# Binding the loops and acidic patch of the Curtobacterium mini-circle protein

This site on the mini-circle protein from Curtobacterium mixes two kinds of chemistry. Tryptophan and proline rings offer nonpolar surface, while nearby aspartates and loop backbone need hydrogen-bond partners if they are shielded from water. A binder has to cover the rings without stranding the polar groups.

Target sequence: MTIARDGLLSELRTQRRRVVATLAGLPDEALTRSVLPSAWSPLGMVRHLTHDVERFWFSGVVAGERLALPTDDEVWHPTTWPEARAVVEAHEAAAARSDAVIESTPLEALPSAEAMAMYPWAPARSLLETVLHVITETATHAGHLDIARELLDGHQHLVLTDFADPTAGSAGAPGTGPT

Starting binder, a 94-residue minibinder: GISPDDLRRKYEKMLKAKSPEEAIKEVKDFIKELYAKDVKVEQSGNKFAISGTVPGKPKRYKAYLIQTSETSASLYVLSGQAPILKVDIDLKGN

Predicted starting complex, target first:
């Protein structure tokens, strides 16, 4: 595995952890509640990242698997919500499969002709371009979840603490040293 | 609300399109009947990505018109990444 592949996987895993961490401590009713006019919920966002992003791009487009993907209504507004634990576990399972696909595919590889026939609406991009797109989309949605979490219960997610005043925690803050 | 007859007429117009430009126009009209707003068209090679927002939904409906030859195209209408409609269009006046 190259240094570039290791760096891409590390960043993608970091963004996935940000996403899941924003759910911690929210009661089930808040996980399925929308606080914005666009009507998405935290649990719906994780389902979107699972099915429309991780599974679609890596299992589908890159690996060439024929997928039964849910519709937008099934992702964002299901008649019956799965349990939050099951949603997080499905995300983790999709992520693990994505990592296996990333580890076994050359960064310069384009999707196979068979994969493009299955997903003709997808652009024919290298694995590298696909991983960068998924990192960008996951990070963007992690930021959306940070804001939604603060609106739901006032909790400021870990990323916000990364911008905390370095002098406020200098005795225990990373990289503040003896200053 | 979209009447079933209006939707059927839009669908029939898509089948009769005789050029990629005409097909894009009819797909935009069809997508607007799904309560889509802010319709955008983006081209990349032989693919025309057509998207718009639907009030009360977090994600845009997307359609892709893909020209497969001088005389043929396929329209895919997606919900998320799930194709909910596929239409094959004969650009020579089927």

None of these binders has been made or assayed, so all structures and binding effects are predictions.

At the start, the binder's strand residues Y64, I66, Y76, L78 and P83 gather around target P120 and W121, with binder K47 hydrogen-bonding to that loop's backbone. Binder S79 through A82 meet target D52, F56, T71 and D72. A binder loop sets P58 against target S38, W40 and W76, and K59 against target D72. Each variant is compared with its parent, the best design so far.

## The strand face and the scaffold behind it

Predicted consequence of Y76R with A82G: greatly weakened binding. In the parent, binder Y76 lies against target P120 and W121, and binder A82 against target T71. The variant cannot be placed reliably, so its contacts are unknown. Lost aromatic packing or a loosened strand could be responsible, but the two changes are not separated. Neither is kept.

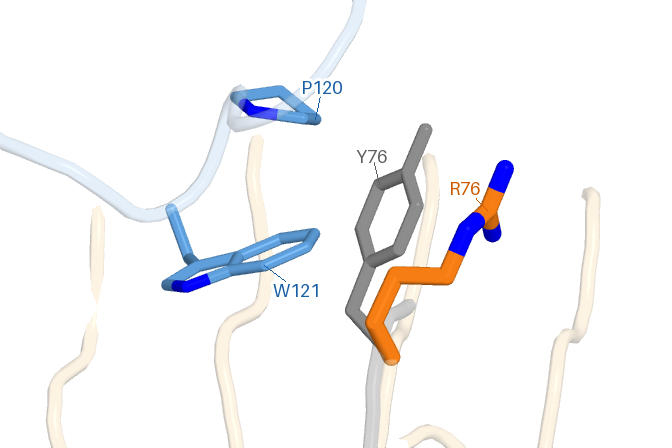
Y76R laid onto the parent's pose, with the old side chain gray, the new one orange and target P120 and W121 blue. Each close-up shows one of several predicted models, with close polar atoms joined by dashes; a bond that most other predictions lack is treated as absent in the text.

The I31F variant shows better predicted binding and becomes the parent. Position 31 lies in the binder's second helix, where neither residue keeps a lasting contact with the target. The larger ring may improve packing within the binder, though the contacts do not explain the gain.

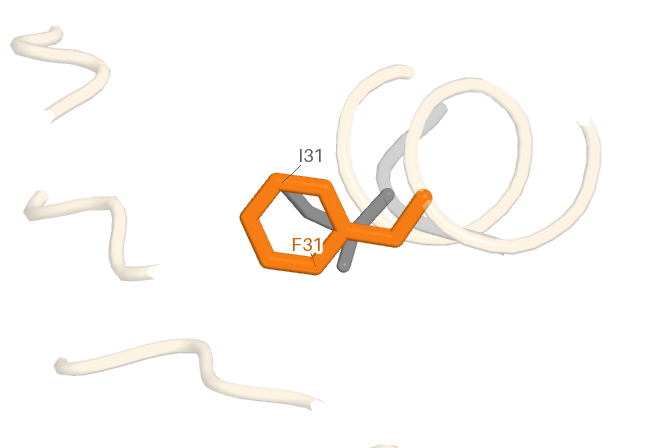
I31F, with no target residue near enough to draw.

In terms of binding the target, G56P is predicted to make the binder inferior to the parent, and it is dropped. The loop glycine only grazes target P37, S38 and A39, and proline makes no stable contact. Nearby, binder P58 settles on target S38 and leaves W40 and W76. Proline's restricted backbone probably redirects the loop away from the two tryptophans.

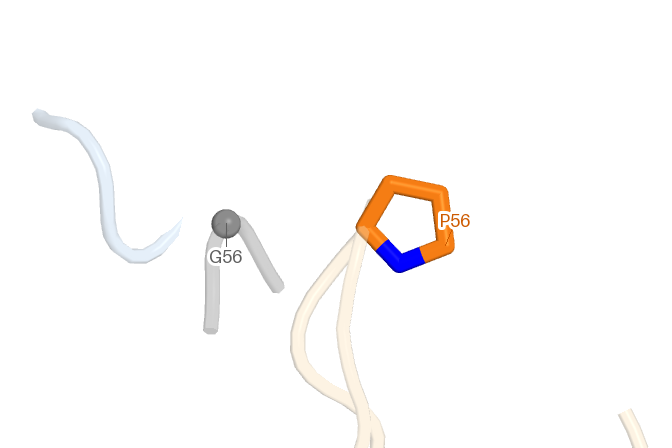
G56P, with the parent laid onto the new pose and no target residue close enough to show.

Expected consequence of P83I: preserved binding. In the binder's fifth strand, proline and isoleucine both rest on target W121, suggesting that either nonpolar side chain can cover this part of the ring. The parent keeps P83.

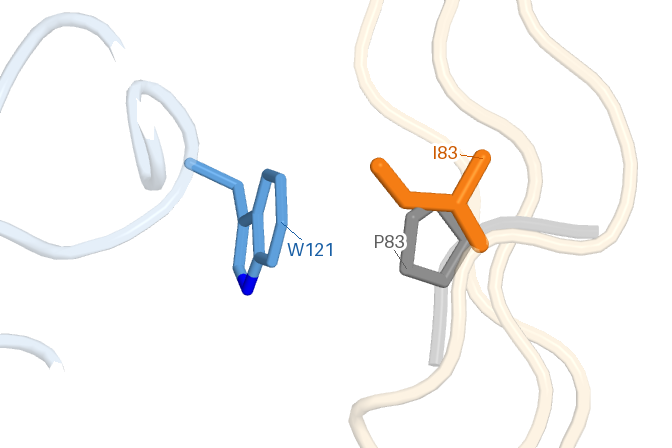
P83I beside target W121.

The Y76M variant shows poorer predicted binding and is set aside. Methionine still reaches target P120 and W121 from the binder's fourth strand, but a flexible chain probably fits those rings less well than tyrosine's broad, rigid face.

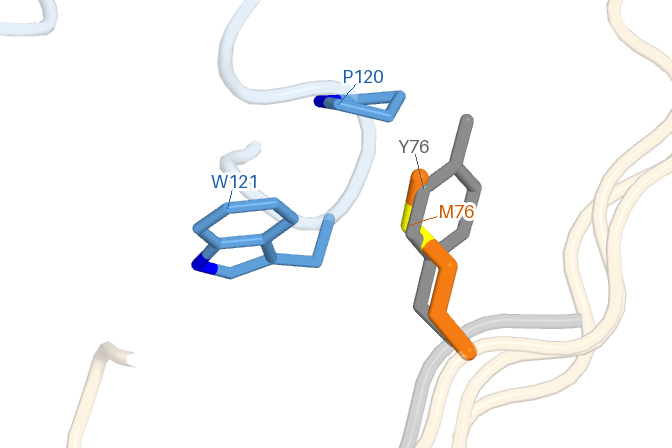
Y76M with target P120 and W121.

## The binder's loops and the target's acidic residues

Y35G is expected to make the binder superior to the parent, and it is carried forward with I31F. Neither residue at this loop position engages the target consistently. Glycine may allow a more comfortable backbone turn, but the interface offers no direct explanation.

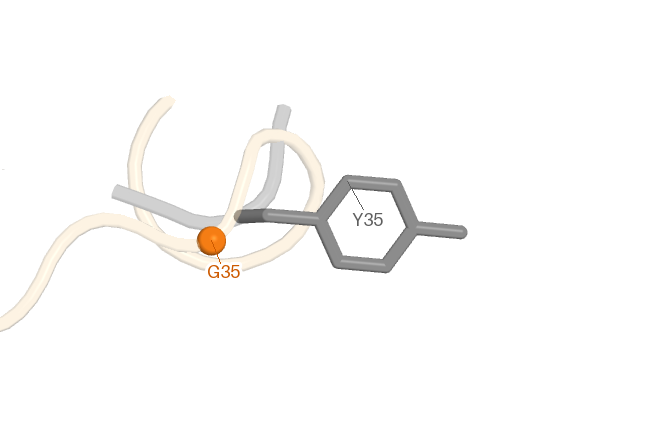
Y35G, with no target residue within drawing range.

Modelled consequence of G80H: much weaker binding. The parent's loop glycine hydrogen-bonds through its backbone to target D72. Histidine instead packs against and hydrogen-bonds to target D52, D72 and W76. These added contacts presumably fail to repay the cost of crowding the acidic patch or straining a turn suited to glycine. G80 stays.

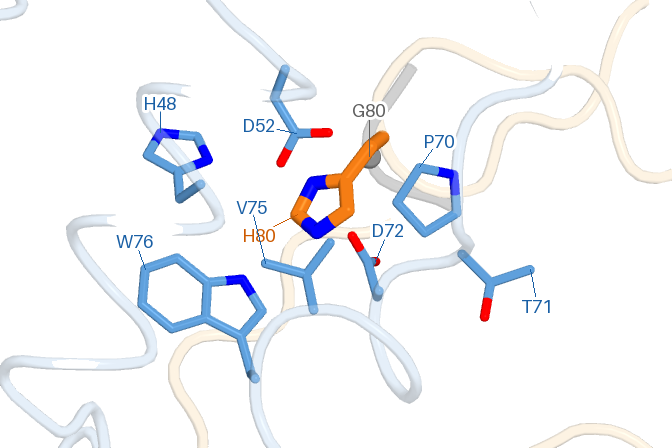
G80H among target residues including H48, D52, D72 and W76.

The G1I variant shows essentially unchanged predicted binding and is not adopted. The binder's terminal glycine makes a backbone hydrogen bond to target D73, whereas isoleucine only brushes that residue. The bond appears to contribute little.

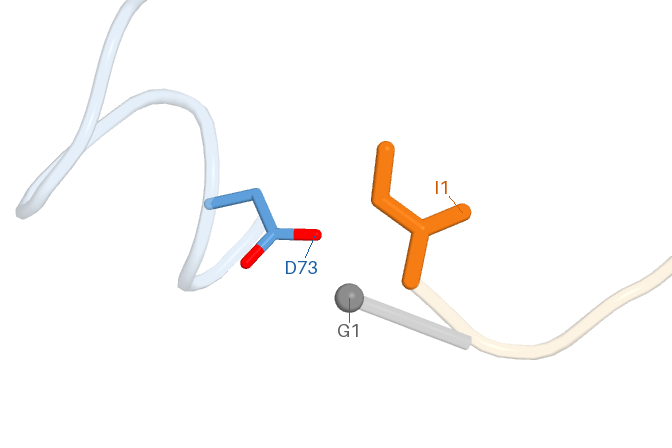
G1I beside target D73.

For binding the target, P58Q is predicted to leave the binder inferior to the parent. Glutamine retains the packing on target W40 and W76, and its backbone gains a hydrogen bond to that of target S38. Neighbouring binder K59 forms a salt bridge with target D73 but leaves H48 and W76. Proline, which is retained, may hold the loop in a more useful shape.

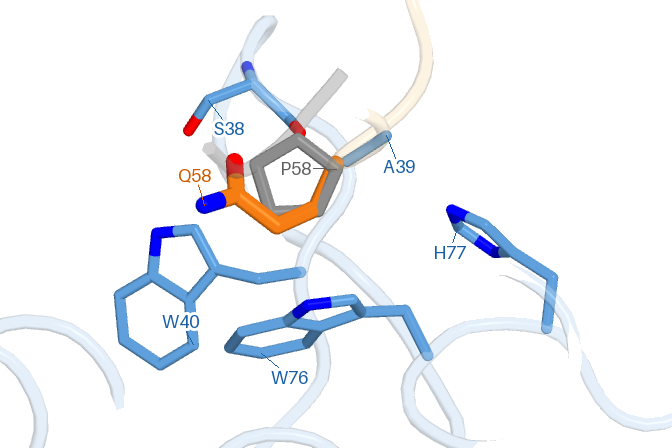
P58Q with target S38, A39, W40, W76 and H77.

Computed consequence of K59R: binding is about the same. In this parent, binder K59 lies along target H48 and W76 and forms a salt bridge with E137. Arginine rests on target D72 instead, while binder P58 picks up target H77. The two arrangements seem to be of similar value, and the change is not kept.

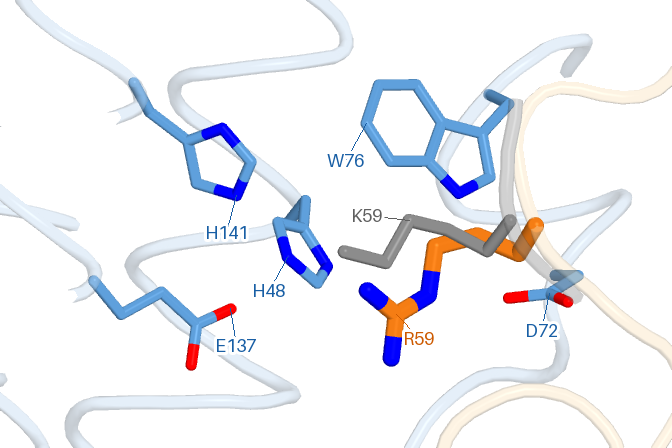
K59R with target H48, D72, W76, E137 and H141.

## Around the target's tryptophans

The variant combining K47Q and Y76W shows no clear shift in predicted binding, so the parent stands. In the binder's second strand, glutamine gives up lysine's hydrogen bonds to the backbone of target P120 and A122, and only skims P120 and W121. Tryptophan covers target P120 and W121 as tyrosine does. Elsewhere, binder P58 gains target A39 and H77, and binder K59 trades packing on target H48 and W76 for D72. Another aromatic residue seems acceptable at binder position 76, although the two changes could offset each other.

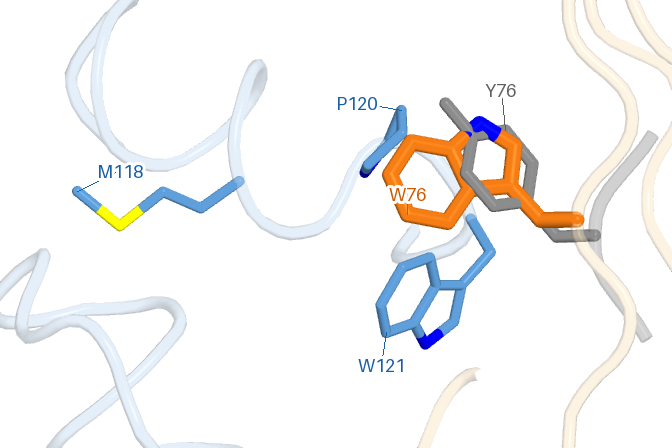
Y76W with target M118, P120 and W121.

Together, K10L and K59M are predicted to make the binder superior to the parent, and both are carried forward. Position 10, in the binder's first helix, has no persistent target contact before or after. Binder M59 keeps target W76 and gains D72, giving up H48 and the E137 salt bridge, while binder A82 loses target T71. Methionine may cover the tryptophan without burying a charge, or leucine may stabilize the helix, but neither change can be credited alone.

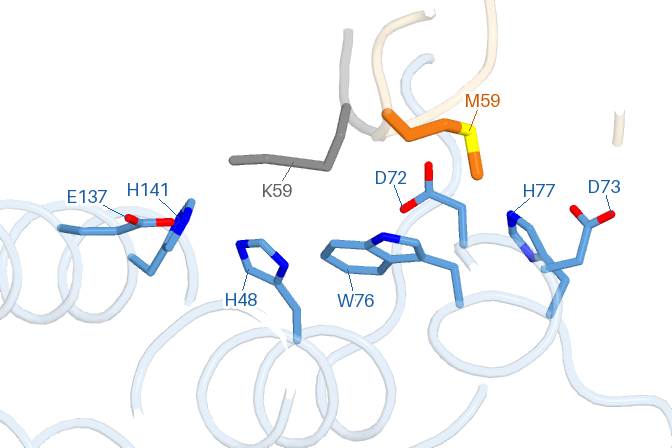
K59M among target residues including H48, D72, W76 and E137.

Predicted consequence of G52V with Y76L: severely weakened binding. The binder takes a different pose, in which L76 loses tyrosine's hold on target P120 and W121. Binder position 52, in the second strand, has no regular target contact in either design. Valine might crowd the fold, or leucine might be a poor substitute for the ring. Their effects cannot be separated, and both are dropped.

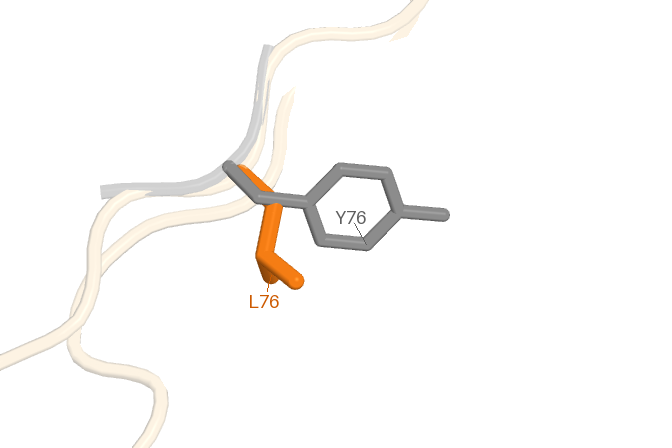
Y76L, with the parent laid onto the new pose and no target residue near enough to draw.

The variant carrying G1Y and P58L shows poorer modelled binding and is not retained. Tyrosine reduces the terminal hydrogen bond with target D73 to a glancing contact. Leucine, like glutamine before it, still meets target W40 and W76 and adds a backbone hydrogen bond to S38. The earlier G1I and P58Q results point to the lost proline as the likelier cause, without proving it.

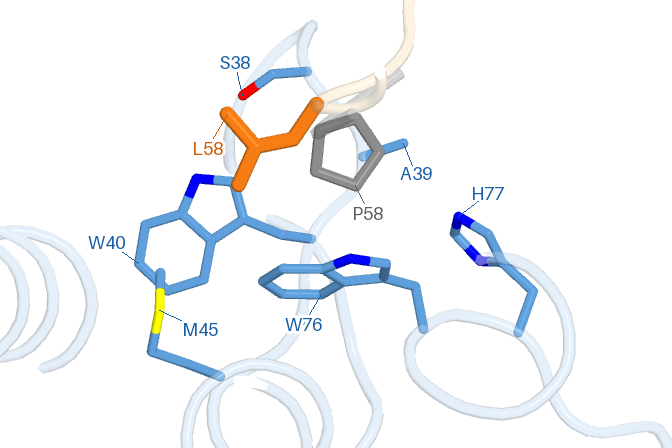
P58L among target residues including S38, W40 and W76.

K47V is expected to leave the binder on par with the parent. Valine loses the hydrogen bonds to the backbone of target P120 and A122 and forms no lasting replacement. Those bonds may be worth little because water can satisfy the same groups. The parent keeps K47.

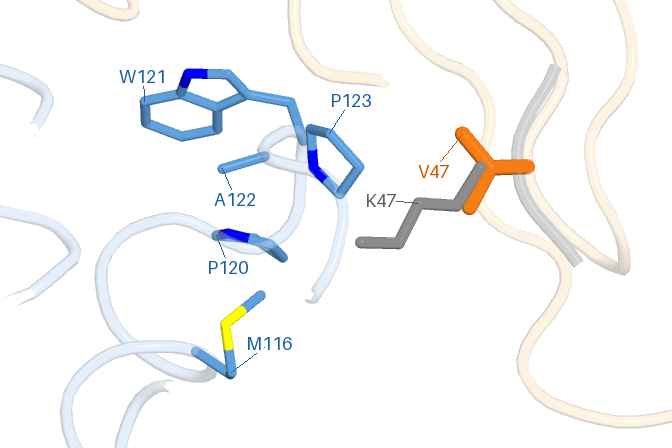
K47V with target M116, P120, W121, A122 and P123.

## The interface as a whole

The best design carries K10L, I31F, Y35G and K59M. It is predicted to bind far better than the start, and its interface is modelled with confidence.

Final sequence: GISPDDLRRLYEKMLKAKSPEEAIKEVKDFFKELGAKDVKVEQSGNKFAISGTVPGKPMRYKAYLIQTSETSASLYVLSGQAPILKVDIDLKGN

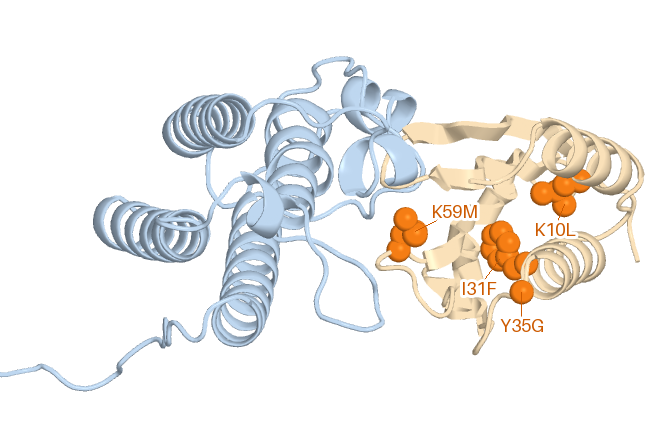
The final complex, with the target pale blue, the binder pale orange and side chains that differ from the start as orange spheres.

The predictions favor a nonpolar strand face around target P120 and W121, with an aromatic residue at binder position 76 and proline or isoleucine at 83. Binder Y64, I66 and L78 complete that face, while S79 hydrogen-bonds to the backbone of target D72 and Q81 to target W121. These five are never varied, so their preferences remain open.

At the acidic patch, the predictions favor glycine at binder position 80. Against target W40 and W76, they favor a binder loop with G56 and P58. Binder position 59 needs no charge, and methionine there does well in combination with L10. The hydrogen bonds from binder positions 1 and 47 appear dispensable, whereas F31 and G35 improve predicted binding without any steady hold on the target.

The changes to avoid are a nonaromatic residue at binder position 76, a bulky one such as histidine at 80, proline at 56 and replacement of P58. At positions 58 and 80, the substitutions tried add hydrogen bonds yet come with poorer predicted binding, which suggests that loop shape matters more there than extra contacts.